The target, a transcriptional regulator from Gammaproteobacteria: MSITALDKAISNCNGQTALAERINQLSKKTKKLKQSNIFKWRQLGAVPAAWVLDVEIASGVPCWELRPDIYPPERFKYKTSFYLS

The starting binder, a nanobody: QLQLVESGGGLVQAGGSMRLSCAASGFTDNYLMGWHRQAPGKQRELVAKIFVGNAEYDDSVKGRFTISRDNTKNTVYLQMNSLKVEDTAVYYCAAVRFRDGYPTVYWGQGTQVTVSS

Predicted structure:
Amino acid sequence: MSITALDKAISNCNGQTALAERINQLSKKTKKLKQSNIFKWRQLGAVPAAWVLDVEIASGVPCWELRPDIYPPERFKYKTSFYLS
Amino acid sequence: QLQLVESGGGLVQAGGSMRLSCAASGFTDNYLMGWHRQAPGKQRELVAKIFVGNAEYDDSVKGRFTISRDNTKNTVYLQMNSLKVEDTAVYYCAAVRFRDGYPTVYWGQGTQVTVSS
């Protein structure tokens, strides 16, 4: 389920290394991600909760696509329909 | 101040080509950029969008339209080829960024594209 959204985030940034680098550039966290972190998330099938909002900013994929279990899409429906069509 | 300004619209014969430009002053590469259009009596619809270098298109324009972004010029383009009368619409540049799941959306003023037969 969430692996499709993570793959979209990776594609939007042109690769796992590039996604990690964009997150590092934009995030206030001190931990620096590497390609191997993104690879592991993909193998596990989910973006960790702590990183969902960083991935959103870096990749343009909204948090309710990345982790709908944490950010239920129904909470955001009225604001997003107009670009998902 | 963030601003979107479209240009390049006008009258073109069916089968012709036209390129729209959107000056996106102040928009960093973390904005999703797009073109929407609104034909008379119709709702505004997404035509194409681009984030970083990944582009997506409405099925009605695939293979005919190309969206691109030049970050050095802060400009987004829509190359429209093989134009049809049904492509007639006001074309709007848009920018969106998600924060905490909520979009912030900016729109340009629109540029008229008229395709004559």

The site combines polar target residues, including Asn12, Arg22 and Glu56, with the aromatic rings of Trp64, Phe76, Phe82 and Tyr83. All three nanobody binding loops, CDR1 to CDR3, reach it. Numbering runs sequentially along each chain, not by an antibody scheme. Every structure and binding outcome here is computed, not measured.

## Candidate 1: positions 53 and 96

What happens with serine in place of Gly53 in CDR2 and glutamine in place of Val96 in CDR3? The glycine only grazes target Asn12 and Asn14, and the valine has no steady partner.

The candidate ranks higher and becomes the parent, the design that subsequent swaps build on. Ser53 hydrogen-bonds to target Asn14, and Gln96 rests against target Phe82. Either added contact could explain the gain.

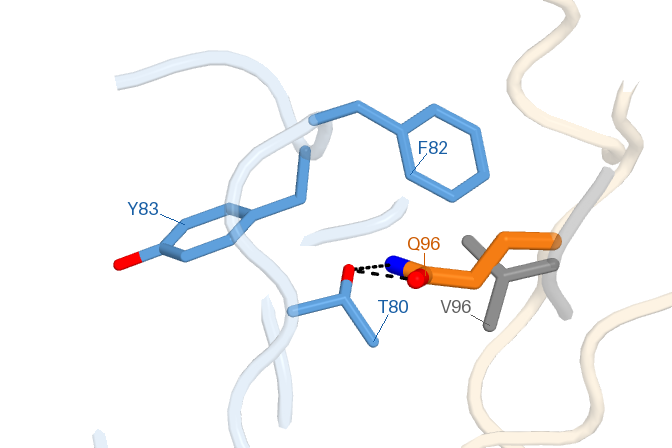
Glutamine (orange) replaces Val96 (gray) near target Thr80, Phe82 and Tyr83 (blue). These views use one predicted model apiece and draw its polar contacts as dashes; a bond that most other predictions lack is treated as absent in the text.

## Candidate 2: positions 32 and 105

How about tryptophan in place of Leu32 in CDR1 and isoleucine in place of Val105 in CDR3? Both old residues touch target Phe82, and the leucine also meets target Tyr83 and Leu84.

Predicted affinity is higher, so both swaps carry forward. Trp32 trades target Leu84 for Asn12 and a hydrogen bond to the target's Gly60 backbone, while Ile105 stays on Phe82. The larger side chains may bury more surface.

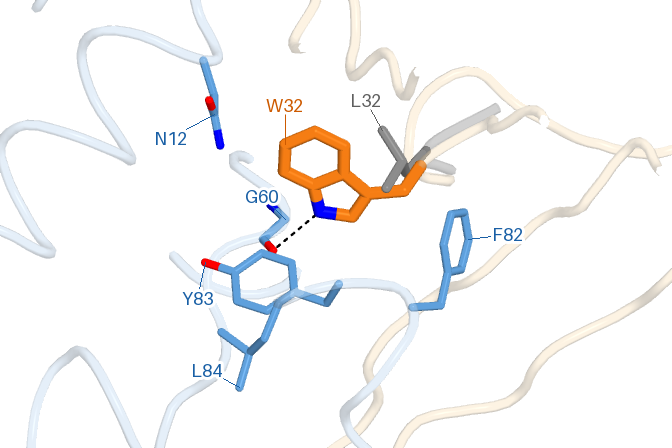
Tryptophan replaces Leu32 near target Asn12, Gly60, Phe82 and Tyr83.

## Candidate 3: positions 32, 51 and 54

What about glutamate in place of Trp32, with histidine for Phe51 and tyrosine for Asn54 in CDR2? All three old residues touch target Asn12, and Phe51 also covers target Ala58 through Gly60.

This ranks far lower, and no reliable pose emerges. Putting a charge against the target's aromatic rings is one possible cost.

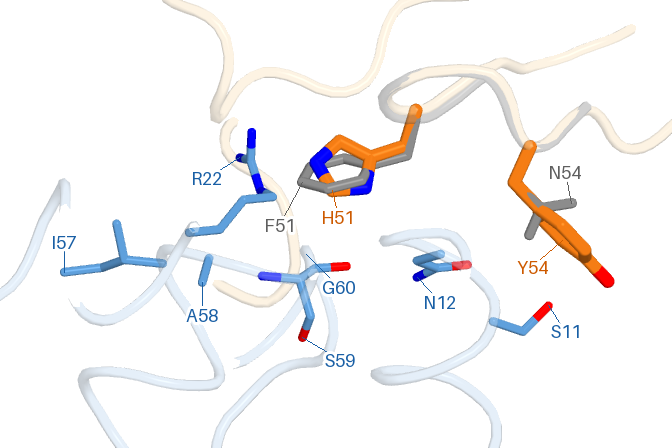
Histidine for Phe51 and tyrosine for Asn54 are overlaid on the parent's pose near target Asn12 and Ser59.

## Candidate 4: positions 32, 52 and 100

What follows from leucine in place of Trp32 and glycines in place of Val52 and Asp100? Trp32 spans target Asn12, Gly60, Phe82 and Tyr83, while Val52 merely brushes the surface. In CDR3, Asp100 bonds through its backbone to target Glu56.

The modelled interaction gets stronger, making this the new parent. Gly100 keeps that bond without putting a negative charge beside Glu56, plausibly easing repulsion. Leu32 holds target Phe82 and Tyr83, and Gly52 skims target Asn12. Binder Asn30 also gains target Leu26 and Ile57, and Asn54 gains target Ser11, so no single swap can take the credit.

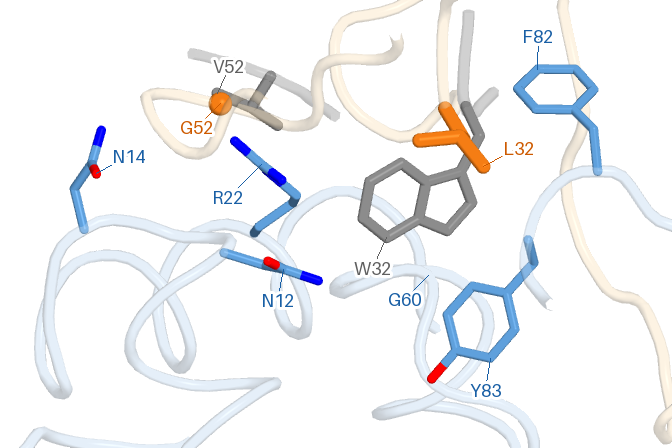
Leucine replaces Trp32 and glycine replaces Val52 near target Asn12, Phe82 and Tyr83.

## Candidate 5: positions 29 and 51

How does the binder fare with glycine in place of Asp29 and tryptophan in place of Phe51? Asp29, in CDR1, forms a salt bridge with target Arg22, and Phe51 lies against target Asn12, Ser59 and Gly60.

Predicted affinity is much lower, and the parent stays. Gly29 offers Arg22 only a backbone hydrogen bond, and Trp51 moves to target Leu84. Losing either the charge pair or the ring's original seat could matter.

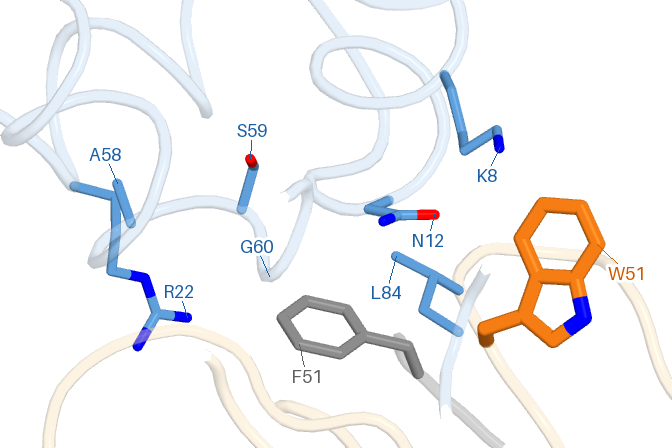
Tryptophan replaces Phe51, shown with target Asn12, Ser59, Gly60 and Leu84.

## Candidate 6: positions 100 and 101

What does CDR3 make of glutamate in place of Gly100 and histidine in place of Gly101? Both glycine backbones bond to target Glu56, and the second also to target Trp64.

The pair is predicted to be strongly deleterious. The model cannot place it confidently, but renewed repulsion from Glu56 or a crowded turn may be responsible.

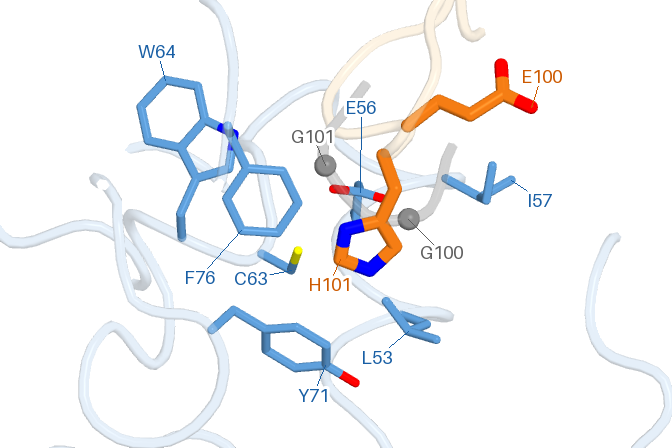
Glutamate for Gly100 and histidine for Gly101 are overlaid on the parent's pose near target Glu56 and Trp64.

## Candidate 7: positions 98 and 103

And methionine in place of Phe98, with aspartate in place of Pro103? In CDR3, the ring nestles among target Glu56, Pro62, Trp64 and Tyr83, and the proline meets target Ser81.

The candidate ranks far below the parent, with no trustworthy pose. It may miss the ring's packing or the proline's rigidity.

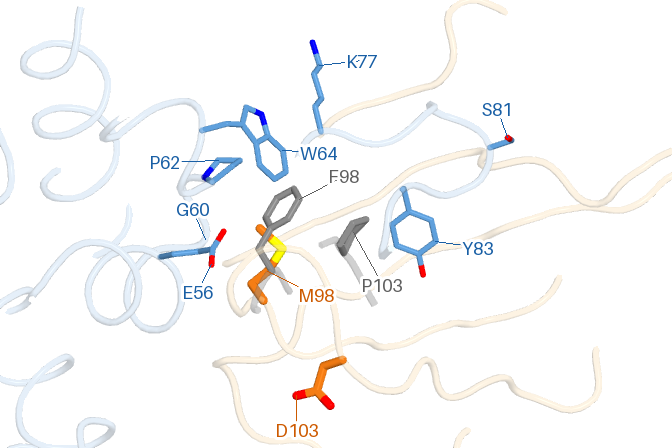
Methionine replaces Phe98 and aspartate replaces Pro103 near target Trp64, Ser81 and Tyr83.

## Candidate 8: positions 51 and 53

What if tryptophan in place of Phe51 comes with glycine in place of Ser53? The old ring covers target Asn12, Ser59 and Gly60, and the serine bonds to target Asn14.

The modelled interaction gets much weaker. Trp51 keeps those partners and adds target Ala58 and Leu84, but binder positions 53, 54 and 96 lose hydrogen bonds. Extra packing apparently does not make up for them.

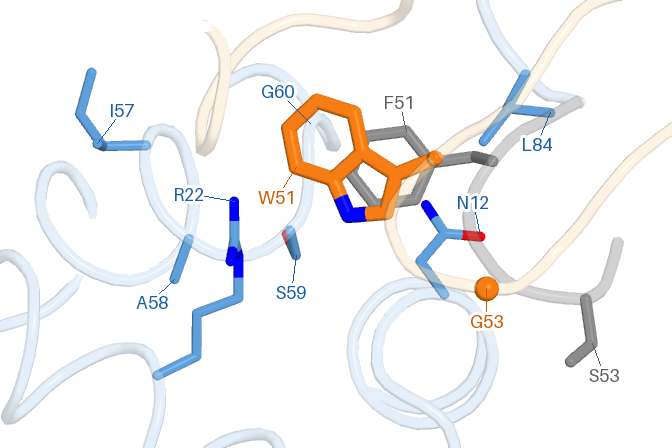
Tryptophan replaces Phe51 and glycine replaces Ser53 near target Asn12, Ala58 and Leu84.

## Candidate 9: positions 52 and 54

How does CDR2 take leucine in place of Gly52 and aspartate in place of Asn54? The glycine hardly reaches target Asn12, whereas the asparagine bonds to target Ser11 and Asn12.

Predicted affinity is far lower. Leu52 reaches target Cys13 and Arg22, but Asp54 loses both bonds, perhaps because its side chain cannot donate hydrogen bonds.

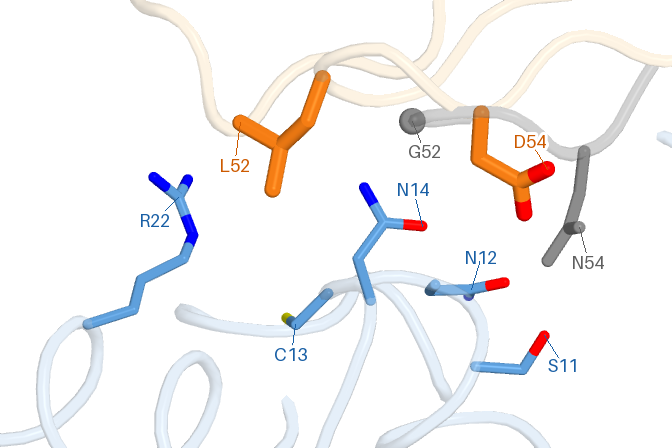
Leucine replaces Gly52 and aspartate replaces Asn54 near target Ser11, Asn12 and Arg22.

## Candidate 10: positions 54, 102 and 103

What comes of glycine in place of Asn54, tryptophan for Tyr102 and leucine for Pro103? On the target, the asparagine bonds to Ser11 and Asn12, the CDR3 tyrosine engages Arg75 and Phe76, and the proline touches Ser81.

Together they rank much lower. The pose shifts, with Trp102 on target Tyr78, Leu103 along target Tyr78 to Thr80, and Gly54 making neither bond. The new contacts seem a poor exchange.

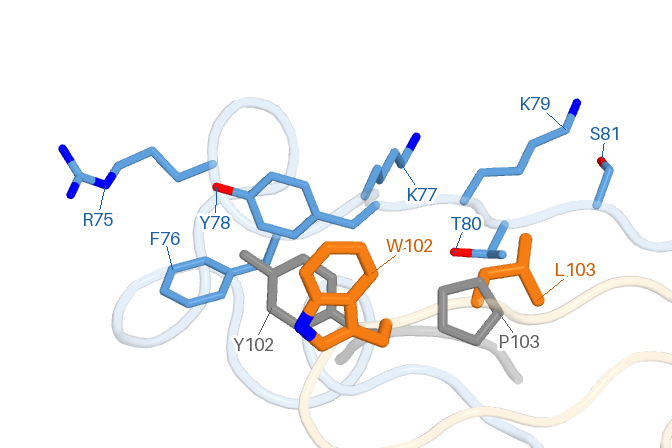
Tryptophan replaces Tyr102 and leucine replaces Pro103 beside target Arg75 through Ser81.

## Candidate 11: positions 53, 96 and 101

What about leucines in place of Ser53 and Gly101, plus tryptophan in place of Gln96? The serine hydrogen-bonds to target Asn14, the glycine to target Glu56 and Trp64, and the glutamine to target Ser81 and Phe82.

This is predicted to be highly deleterious, and its pose is uncertain. Bulky, greasy groups may not fit these polar spots.

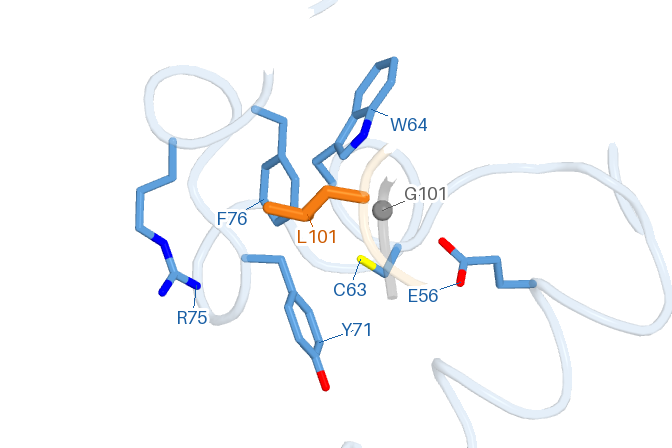
Leucine for Gly101 is overlaid on the parent's pose near target Glu56 and Trp64.

## Candidate 12: positions 54 and 98

How do serine in place of Asn54 and methionine in place of Phe98 perform? The amide bonds to target Ser11 and Asn12, and the ring meets target Glu56, Pro62, Trp64 and Tyr83.

The modelled interaction weakens sharply. Ser54 appears too short to keep the bonds, and Met98 loses target Pro62 and Tyr83.

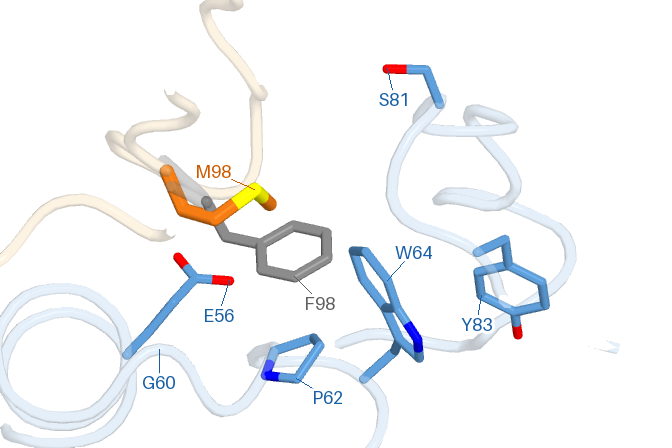
Methionine replaces Phe98 among target Glu56, Pro62, Trp64 and Tyr83.

## Candidate 13: positions 29 and 96

What changes with tryptophan in place of Asp29 and asparagine in place of Gln96? The aspartate pairs with target Arg22, and the glutamine bonds to target Ser81 and Phe82.

Predicted affinity drops steeply. Trp29 leans on target Arg22, Leu26 and Ala58 without a salt bridge. Asn96 still touches target Phe82 but loses both hydrogen bonds, probably for lack of reach.

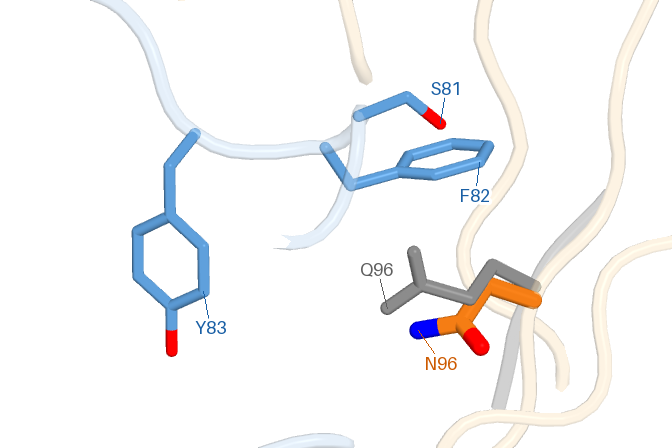
Asparagine replaces Gln96 beside target Ser81, Phe82 and Tyr83.

## Candidate 14: positions 29, 54 and 98

Where do glycine in place of Asp29, aspartate for Asn54 and tyrosine for Phe98 lead? The old residues engage the target at Arg22, at Ser11 and Asn12, and around Trp64, respectively.

The trio ranks far lower. Three interface positions change at once, and without a dependable pose, contacts cannot explain the result.

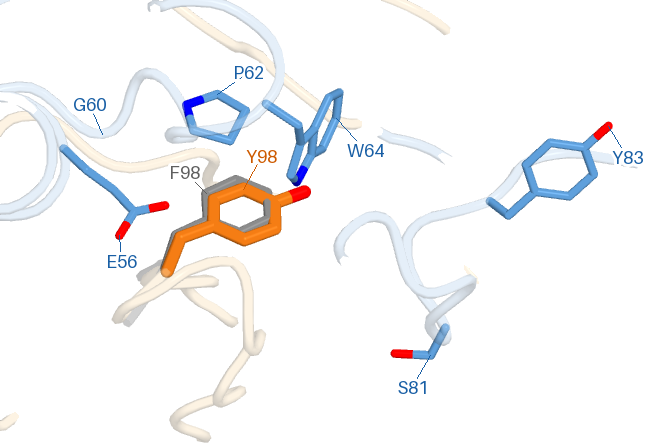
Tyrosine replaces Phe98 near target Pro62, Trp64 and Tyr83.

## Candidate 15: positions 32 and 102

What is the effect of asparagine in place of Leu32 and leucine in place of Tyr102? Leu32 sits on target Phe82 and Tyr83, while Tyr102 touches target Phe76 and bonds to the target's Arg75 backbone.

The modelled interaction gets far weaker. Asn32 retains only Phe82, and Leu102 finds no lasting contact, suggesting poorer coverage of the target's rings.

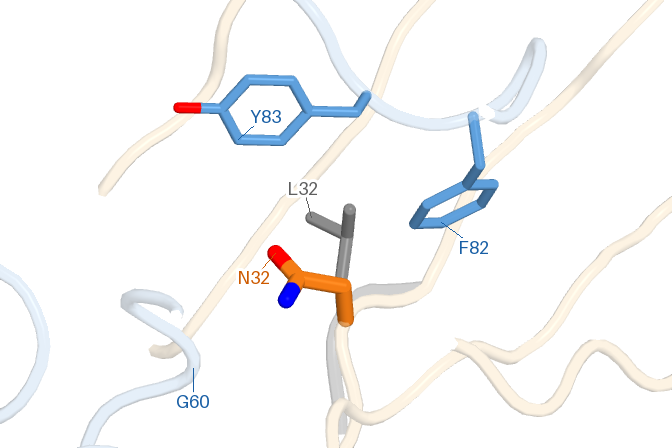
Asparagine replaces Leu32 near target Gly60, Phe82 and Tyr83.

## Candidate 16: positions 29, 53 and 98

How about isoleucine in place of Asp29, aspartate for Ser53 and tyrosine for Phe98? The outgoing residues contact target Arg22, Asn14 and the patch around Trp64, respectively.

Predicted affinity is much lower. Ile29 and Asp53 disengage, Tyr98 loses target Tyr83, and binder Asn54 loses its hydrogen bonds. These losses probably add up.

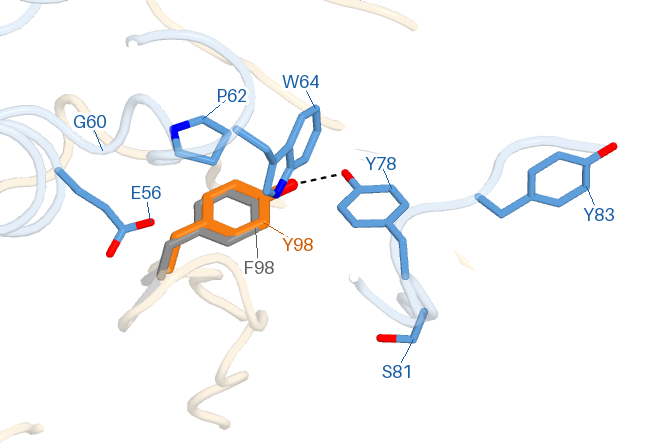
Tyrosine replaces Phe98 among target Glu56, Pro62, Trp64 and Tyr83.

## What the predictions favor

Candidate 4 is the best overall, ranking far above the start with a confidently modelled interface. It differs from the start by Gly52, Ser53, Gln96, Gly100 and Ile105.

Its sequence: QLQLVESGGGLVQAGGSMRLSCAASGFTDNYLMGWHRQAPGKQRELVAKIFGSNAEYDDSVKGRFTISRDNTKNTVYLQMNSLKVEDTAVYYCAAQRFRGGYPTIYWGQGTQVTVSS

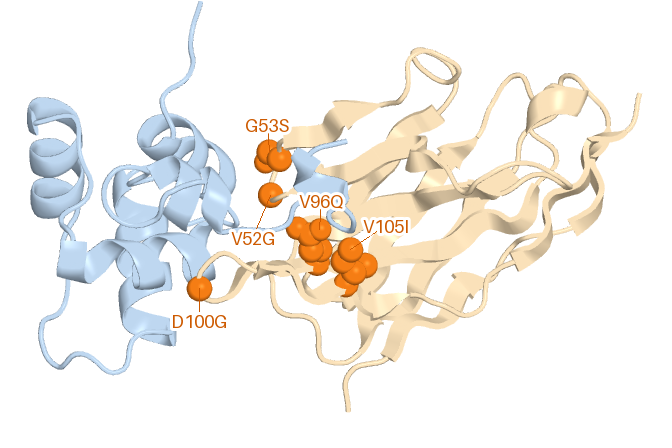
The final complex shows the target in pale blue and the binder in pale orange, with changed side chains as orange spheres.

The predictions favor hydrophobic cover for the target's aromatic rings, supplied by binder Leu32, Phe98, Tyr102 and Ile105, with Phe51 over target Ser59 and Gly60. Position 32 also appears to accept tryptophan. Around this core, they favor matched polar groups: Asp29 for target Arg22, Ser53 for target Asn14, Asn54 for target Ser11 and Asn12, and Gln96 for target Ser81 and Phe82. Glycines at binder positions 100 and 101 offer backbone bonds to target Glu56.

Because the swaps come in groups, individual rules remain inferences. Still, the predictions argue against acids at binder positions 32, 53, 54 and 100, bulk at 101, replacing either Phe51 or Phe98, and giving up the salt bridge or hydrogen bonds for extra packing.